# Antibody Fv designs against a Bacteroidia DNA-binding HTH domain-containing protein

The target was a DNA-binding helix-turn-helix (HTH) domain-containing protein from Bacteroidia, possibly a single domain of it: MKYRTMNRKELAMELDISTSTLWRRMKKLDPVFLEHIKGHSLLLENEVKFIHENVEWRAKWEIGILDRK

The starting binder was an antibody Fv with these heavy and light variable domains: VH: QVQLQQSGPGLVKPSQTLSLTCGISGDSISKLFVLNNWLRQSPSRGLEWLGRTFFFSGVINDYAVSMKSRITINPDTSRNQFSLQLNSVTPEDTAVYYCARKAFMTPEDNDWQISVWGRGTLVTVSS VL: QSVLTQPPSASGTPGQRVTISCSGSSSNIGKADVNWYQQVPGKPPKLLIYYDKRRPSGVSDRFSGSKSGTSASLAISGLQSEDEADYYCEAIDSSTLATVFGGGTKLTVL

Here is the predicted structure of the unmutated complex.
Amino acid sequence: MKYRTMNRKELAMELDISTSTLWRRMKKLDPVFLEHIKGHSLLLENEVKFIHENVEWRAKWEIGILDRK
Amino acid sequence: QVQLQQSGPGLVKPSQTLSLTCGISGDSISKLFVLNNWLRQSPSRGLEWLGRTFFFSGVINDYAVSMKSRITINPDTSRNQFSLQLNSVTPEDTAVYYCARKAFMTPEDNDWQISVWGRGTLVTVSS
Amino acid sequence: QSVLTQPPSASGTPGQRVTISCSGSSSNIGKADVNWYQQVPGKPPKLLIYYDKRRPSGVSDRFSGSKSGTSASLAISGLQSEDEADYYCEAIDSSTLATVFGGGTKLTVL
């Protein structure tokens, strides 16, 4: 997957979730990461990649869709 | 497989600088959002986090408030390692020192690698 | 004093279930993932639980984690002699960005 700089609304659209759902899931990310992106209107390419990899997979584990091998 | 190799002297005199290094095999020190931590453990103080270095938009360092005046942690990308410098040591700095990496989950990662620790280095501060 | 509070000791007999508590605050356990570590004497801590309740590959399903509010709990079912170790809880504190630990619990299998 190729990632690009985008805002949180665009990211929620890519993840096929609402902006409020993205916000709730992002609150569970590592506090060090969250502090570093705090107040930024745009998320950089590597930040978007991190959120994709951590928000989507974690949400699927929490509801039992994915098993870790 | 990620492994951490610690090195440095085990005996340091009071008022001198404690210096340790942590080499990384199986992953890059410059991998984004991987937290490279230094910790220590003693019978009287338990496990104590000292600080970390990691890559994000540049190198970021966080230090424990109690250590800020004496501590420096640096990455070395050419040697794939990160270091701890603790100045003006006293006998209360005697402890087993650990380096540890905290990685975040991805589809390709093994979850037992989320938190990888070095074997520890006993550092005694004594005259 | 440790930032997170654990009982200093716990005990049980083989086959029993034991729980170890970890009490924190709204800025750490209340907002951040809790990890649990097992430490056998002479070795570094080993990850047992991450993301409050997930077990790494290779960790027995006898270990489970849970969280409620600002408190977390590690449960060990079917207690075995090899479970005798020190157990630590850990979280990042969102107000300081420090990694904080419990004081550790020495588990004895009788």
């Amino acid at each position: 997957m190729k990632y690009r700089t985008m805002n949180r609304k665009e990211l929620a659209m890519e993840l096929d979730i609402s902006t409020s759902t993205l916000w709730r899931r992002m609150k569970k990310l590592d506090p060090v990461f969250l502090e570093h992106i705090k107040g930024h209107s745009l998320l950089l390419e590597n930040e978007v990649k991190f959120i994709h990899e951590n928000v989507e997979w974690r949400a699927k584990w929490e509801i039992g869709i994915l098993d870790r091998k | 497989q990620v492994q951490l190799q610690q090195s440095g002297p085990g005996l340091v005199k009071p008022s001198q600088t404690l210096s340790l290094t942590c080499g990384i095999s199986g992953d890059s020190i410059s991998k984004l959002f991987v937290l490279n931590n230094w910790l220590r453990q003693s019978p009287s103080r338990g496990l104590e986090w000292l600080g970390r270095t990691f890559f994000f938009s540049g190198v970021i360092n966080d230090y424990a408030v109690s250590m800020k005046s004496r501590i420096t942690i640096n990455p070395d990308t050419s040697r794939n390692q990160f270091s701890l410098q603790l100045n003006s040591v006293t006998p209360e700095d005697t402890a087993v020192y650990y380096c540890a990496r905290k990685a975040f989950m991805t589809p390709e990662d093994n979850d037992w690698q989320i938190s990888v620790w070095g074997r520890g280095t006993l550092v005694t501060v004594s005259s | 004093q440790s930032v997170l509070t654990q009982p200093p000791s716990a005990s049980g007999t083989p086959g029993q279930r034991v729980t170890i508590s970890c009490s924190g605050s709204s800025s750490n356990i209340g907002k951040a993932d809790v990890n649990w570590y097992q430490q056998v004497p002479g070795k570094p801590p080993k990850l047992l639980i991450y993301y409050d309740k997930r077990r790494p590959s290779g960790v027995s399903d006898r270990f489970s984690g849970s969280k409620s509010g600002t408190s977390a709990s590690l449960a060990i079912s079917g207690l075995q002699s090899e479970d005798e170790a020190d157990y630590y809880c850990e979280a990042i504190d969102s107000s300081t960005l420090a990694t904080v630990f419990g004081g550790g619990t020495k588990l004895t299998v009788l």

The site was mostly helical. It offered nonpolar surface at Pro31, Val32, Phe33, Phe50, Trp57 and Trp61, among charged and polar residues such as Asp30, Glu35, His36, Asn46, Glu47 and Arg58. In the starting design, the heavy chain covered the area around Val32, Phe33 and Phe50 and reached Trp57. The light chain met Pro31 and Glu35 on one side and Arg58 and Trp61 on the other.

Antibody residues carry the prefix H: or L:, and target residues have none. Numbering is sequential along each chain and follows no antibody scheme. All structures and effects on binding came from a prediction model, not from laboratory tests. Each design was made from the best one so far, called the working design, and compared with it.

Design 1. The variant with lysine in place of L:Tyr51, in CDR-L2, was predicted to be the weaker binder. The tyrosine had rested against Arg58 and Trp61, both good partners for an aromatic ring. The lysine lost that packing and brought a positive charge close to Arg58, so lost contact and repulsion probably both contributed. The working design stayed as it was.

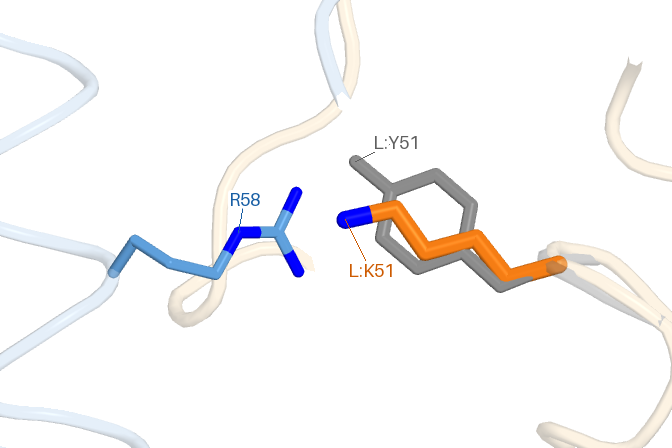
Lysine in place of L:Tyr51 beside target Arg58, with the old binder laid onto the new pose, the old side chain gray, the new one orange and the target blue. Throughout, dashed lines are the polar contacts of just the one model drawn; the discussion ignores those that don't recur across predictions.

Design 2. Glycine in place of L:Leu97, in CDR-L3, made binding much weaker in the prediction. The leucine had lain against Pro31 and Glu35, and the variant could not be placed on the target with confidence. Glycine has no side chain to cover that surface and also loosens a loop, either of which might explain the loss. The leucine was kept.

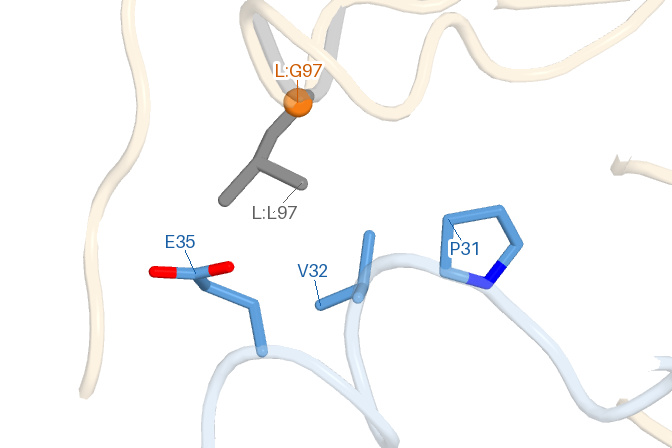
Glycine in place of L:Leu97, laid onto the earlier design's pose, with target Pro31, Val32 and Glu35.

Design 3. Proline in place of H:Asp111, in CDR-H3, was expected to leave binding about as it was. Neither residue made lasting contact with the target. Elsewhere, H:Thr106 gained packing on Trp57, while L:Ala32 left Pro31 and L:Tyr51 left Arg58. The loop apparently tolerated a more rigid residue here without profiting from it, and the mutation was not carried forward.

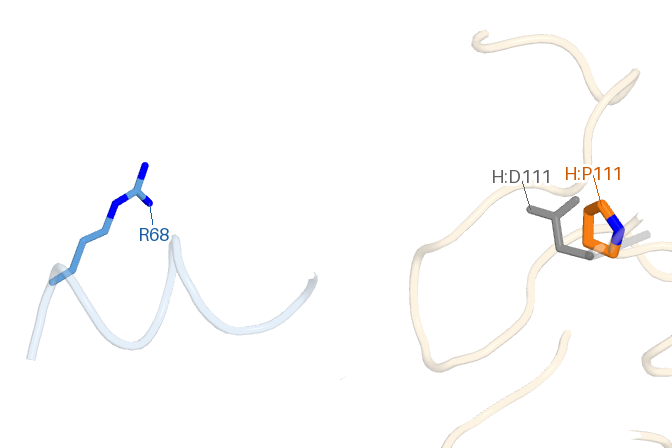
Proline in place of H:Asp111, shown with target Arg68.

Design 4. The sequence with phenylalanine in place of L:Leu97 was computed to bind far more loosely. No reliable pose emerged to show what became of the contacts with Pro31 and Glu35. Since both glycine and a larger aromatic residue fared badly, the position seemed to depend on leucine's size and branched shape, and hydrophobicity alone was evidently not enough. The leucine again stayed.

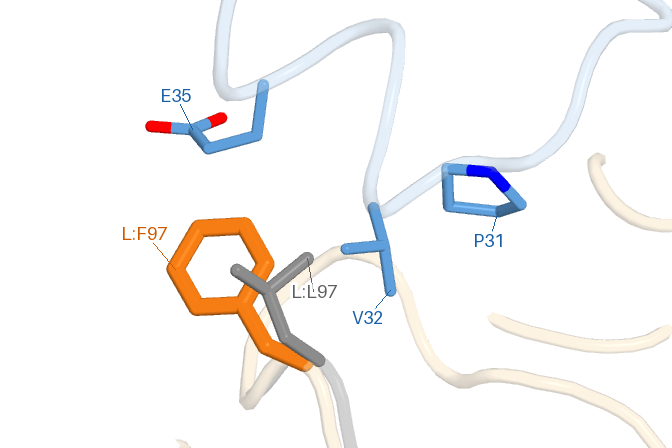
Phenylalanine in place of L:Leu97, laid onto the earlier design's pose, with target Pro31, Val32 and Glu35.

Design 5. With histidine in place of L:Ile92, in CDR-L3, the antibody was predicted to be neither clearly stronger nor weaker. The isoleucine had packed against Pro31 and Val32. The histidine kept Pro31 but exchanged Val32 for Glu35, to which it also made a hydrogen bond.

Around it, H:Phe33 gained Asn46, H:Phe56 gained Ile37 and H:Phe104 gained Val32. The salt bridge from H:Lys102 to Asp30 disappeared, as did the contact of L:Ala32 with Pro31. Gains and losses appeared to cancel, and the isoleucine was retained.

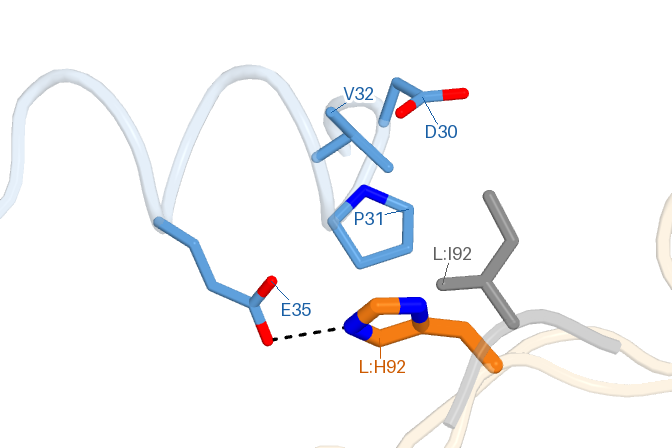
Histidine in place of L:Ile92, with target Asp30, Pro31, Val32 and Glu35.

Design 6. On this prediction, lysine in place of H:Ser57, in CDR-H2, made binding much weaker. The serine had only grazed His36, and the variant had no dependable pose. So slight a contact did not explain so large a loss. One possibility was that a long, charged side chain could not be accommodated where the small serine had sat. The mutation was dropped.

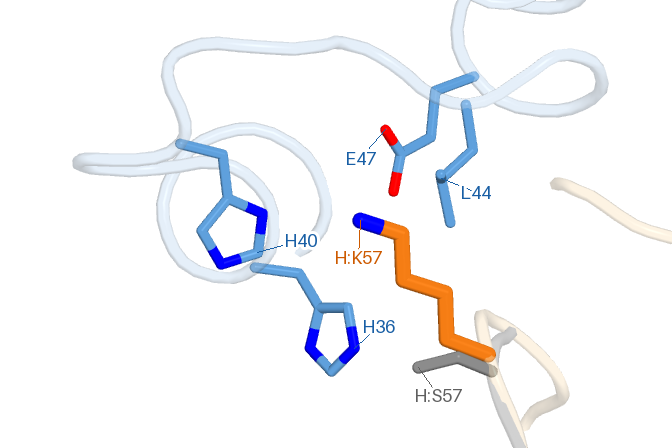
Lysine in place of H:Ser57, laid onto the earlier design's pose, with target His36, His40, Leu44 and Glu47.

Design 7. Glycine in place of H:Lys102, in CDR-H3, was expected to weaken binding greatly. The lysine had formed a salt bridge with Asp30, and without it the model found no convincing placement for the antibody. Losing the charge pair may have mattered, but design 5 had lost the same bridge at no net cost. The lysine may therefore also have helped to shape the loop, and it was kept.

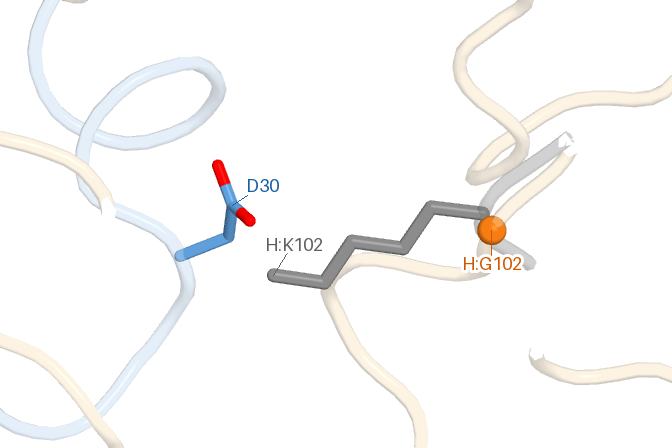
Glycine in place of H:Lys102, laid onto the earlier design's pose, with target Asp30.

Design 8. The sequence with leucine in place of H:Phe33, in CDR-H1, and glutamine in place of H:Lys102 bound far more loosely in the prediction. H:Phe33 had packed against the target's own Phe33 and Phe50, while the lysine had paired with Asp30. The variant gave up both an aromatic ring and a positive charge, and its pose was uncertain. Design 7 suggested that losing the lysine could have been enough, but the two effects could not be separated. Neither mutation was kept.

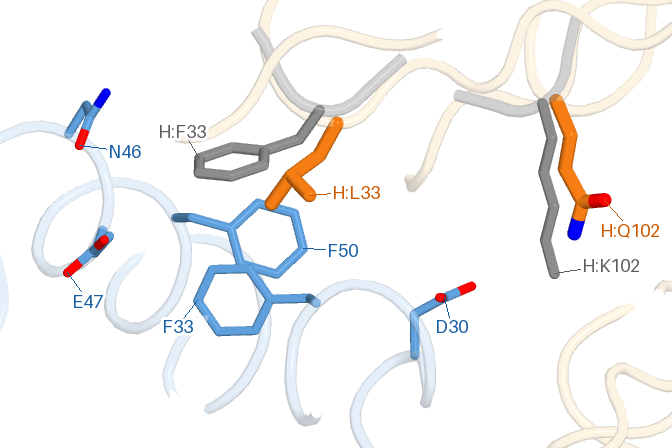
Leucine in place of H:Phe33 and glutamine in place of H:Lys102, laid onto the earlier design's pose, with target Asp30, Phe33, Asn46, Glu47 and Phe50.

Design 9. The variant with tyrosine in place of H:Phe56, in CDR-H2, was predicted to be much the weaker binder. The phenylalanine had sat against Phe33, His36 and Glu47, and no trustworthy pose was found for the tyrosine. The two differ only by a hydroxyl group, which suggested that this spot lacked either the room or a hydrogen-bonding partner for it. The working design was unchanged.

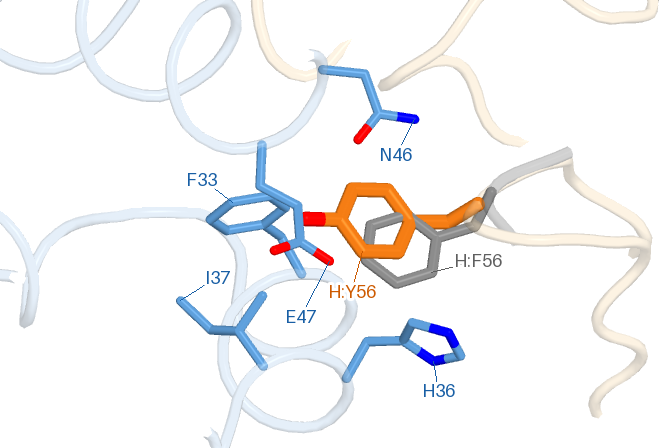
Tyrosine in place of H:Phe56, laid onto the earlier design's pose, with target Phe33, His36, Ile37, Asn46 and Glu47.

Design 10. Arginine in place of H:Trp112, in CDR-H3, made binding stronger in the prediction. Neither side chain stayed in touch with the target, so the contacts did not explain the gain. Exchanging a bulky aromatic residue for a flexible, charged one may have altered how the loop sat. This variant became the working design.

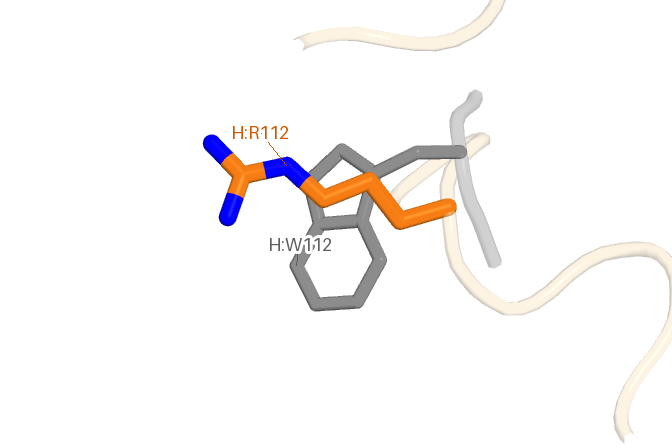
Arginine in place of H:Trp112, with no target residue near enough to be drawn.

Design 11. Glycine in place of H:Phe104, in CDR-H3, was expected to weaken binding. The phenylalanine had packed against Asp30 and Phe50, whereas the glycine merely brushed Phe50 and Asn54. Around Trp61, L:Lys53 gained a contact, L:Tyr50 lost one, and L:Arg54 lost its hydrogen bond to the backbone. The likeliest cause of the decline was the nonpolar surface left uncovered near Phe50. The mutation was not adopted.

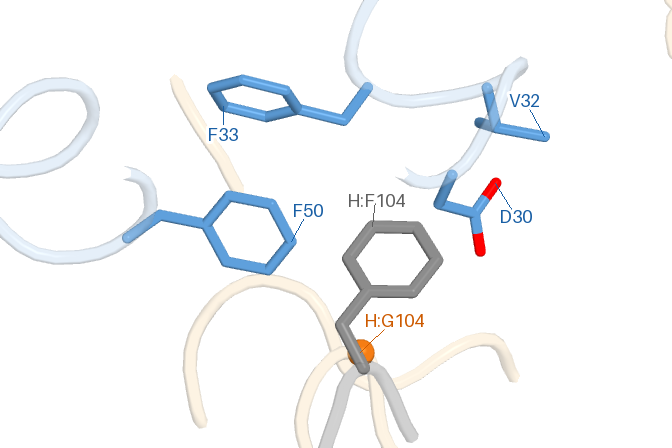
Glycine in place of H:Phe104, with target Asp30, Val32, Phe33 and Phe50.

Design 12. The sequence with asparagine in place of L:Arg55, in CDR-L2, was computed to bind about as tightly as the working design. The arginine had been close to the like charge of Arg68, and the asparagine had no persistent contact. Removing the apparent repulsion brought no clear benefit, perhaps because Arg68 lay near the end of the target chain and could move away. The arginine remained.

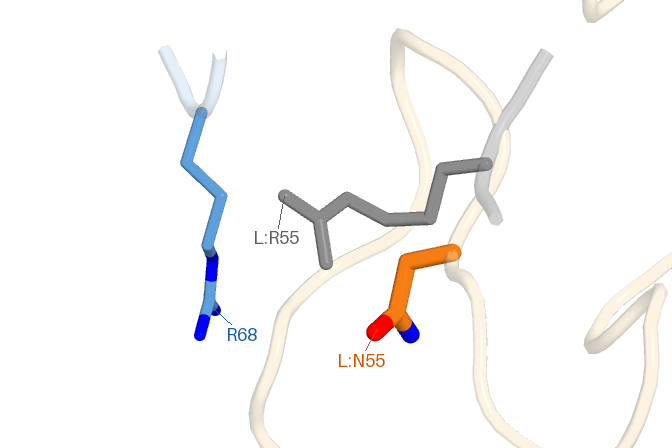
Asparagine in place of L:Arg55, with target Arg68.

Design 13. Tyrosine in place of H:Phe56, now alongside H:Arg112, was predicted to give a much weaker binder. In this working design the phenylalanine touched Ile37 as well as Phe33, His36 and Glu47. As in design 9, the tyrosine variant could not be positioned reliably. Seeing the same result in a second background strengthened the inference that the hydroxyl was poorly tolerated, and the variant was set aside.

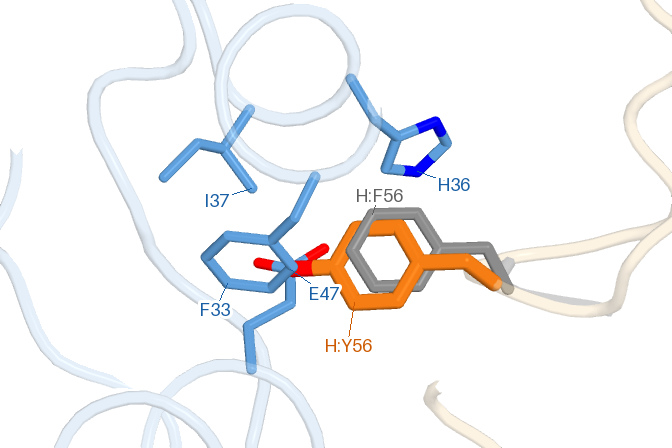
Tyrosine in place of H:Phe56, laid onto the earlier design's pose, with target Phe33, His36, Ile37 and Glu47.

Design 14. On this prediction, histidine in place of H:Phe56 made binding far weaker. No credible pose replaced the packing against Phe33, His36, Ile37 and Glu47. Histidine is smaller than phenylalanine, so excess bulk could not account for both this result and the tyrosine results. Their shared feature was a polar ring, which probably suited the surface around Phe33 and Ile37 poorly. The working design stood.

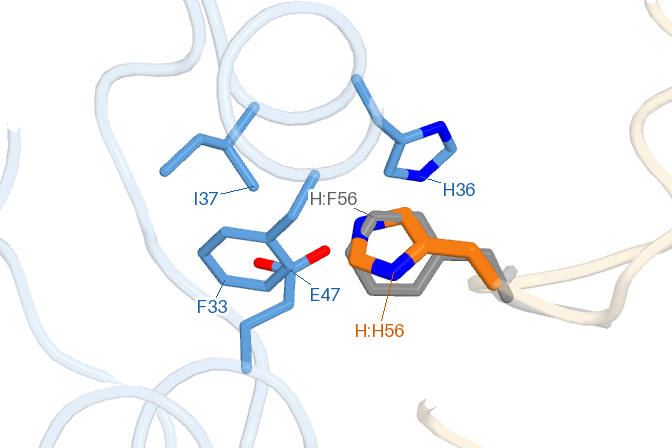
Histidine in place of H:Phe56, laid onto the earlier design's pose, with target Phe33, His36, Ile37 and Glu47.

Design 15. Methionine in place of H:Phe104 was expected to improve binding. It kept the contacts with Asp30 and Phe50 and also reached Val32 and Phe33. A flexible nonpolar chain could plausibly follow this surface more closely than a rigid ring, while supplying the bulk that glycine lacked. The light chain contacts around Trp61 shifted just as in design 11, so that shift was unlikely to explain the opposite outcomes. This variant became the working design.

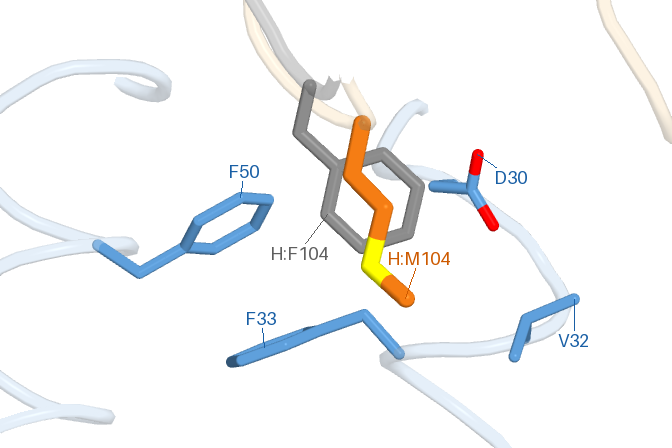
Methionine in place of H:Phe104, with target Asp30, Val32, Phe33 and Phe50.

Design 16. The sequence with leucine in place of H:Phe56 and histidine in place of H:Glu108, in CDR-H3, was predicted to bind more tightly. The leucine kept Phe33 and Glu47, gave up His36 and Ile37, and formed a backbone hydrogen bond to Asn46. The glutamate had lain against Trp57, but the histidine made no regular contact.

Elsewhere, H:Leu32 and H:Phe33 gained Lys49, and H:Ser57 gained Leu44. H:Phe33 left the target's Phe33, and L:Tyr51 left Arg58. A compact nonpolar residue may have let CDR-H2 settle differently, but neither mutation was tried alone, so neither could be given the credit. Both were carried forward.

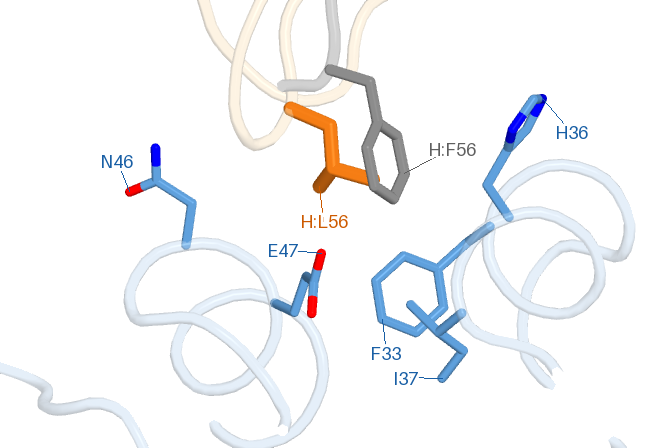
Leucine in place of H:Phe56, with target Phe33, His36, Ile37, Asn46 and Glu47.

Design 16 was the best overall, with a confidently modelled interface and predicted binding far stronger than at the start. It carried H:Leu56, H:Met104, H:His108 and H:Arg112, and its light chain was unchanged.

Its sequences were: VH: QVQLQQSGPGLVKPSQTLSLTCGISGDSISKLFVLNNWLRQSPSRGLEWLGRTFFLSGVINDYAVSMKSRITINPDTSRNQFSLQLNSVTPEDTAVYYCARKAMMTPHDNDRQISVWGRGTLVTVSS VL: QSVLTQPPSASGTPGQRVTISCSGSSSNIGKADVNWYQQVPGKPPKLLIYYDKRRPSGVSDRFSGSKSGTSASLAISGLQSEDEADYYCEAIDSSTLATVFGGGTKLTVL

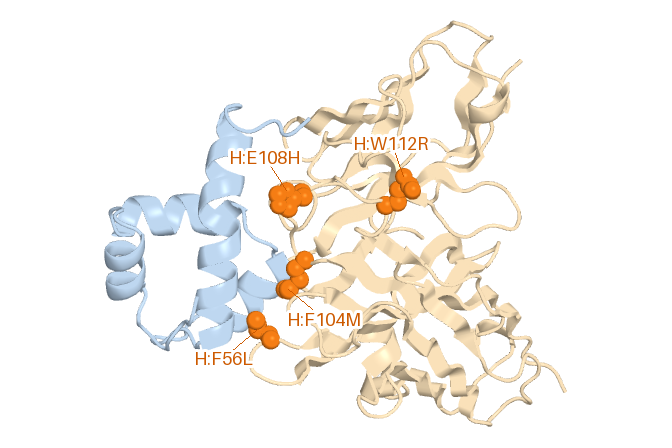
The whole final complex, with the target pale blue, the antibody pale orange and the side chains that differ from the start as orange spheres.

Taken together, the predictions favored well-fitted nonpolar side chains over the target's Val32, Phe33 and Phe50. Methionine was the best residue tried at H:104. Position H:56 took phenylalanine or, together with H:His108, leucine. In the final model, H:Phe33 and H:Met105 also covered Phe50, and the methionine extended to Trp57 and Arg58. On the light chain, the predictions favored leucine at L:97 beside Glu35 and tyrosine at L:51 against Trp61, while L:92 accepted isoleucine or histidine beside Pro31.

Among polar residues, the predictions favored keeping the small H:Ser57, which ended up hydrogen bonded to Glu47, and H:Lys102, although its bridge to Asp30 was not among the final contacts. L:Asp33 paired with Arg58 in both the first and final models. Arginine was preferred to tryptophan at H:112, for reasons the contacts did not reveal. The changes to avoid, on these predictions, were polar rings at H:56, lysine at H:57 or at L:51 near Arg58, phenylalanine at L:97, and glycine at L:97, H:102 or H:104.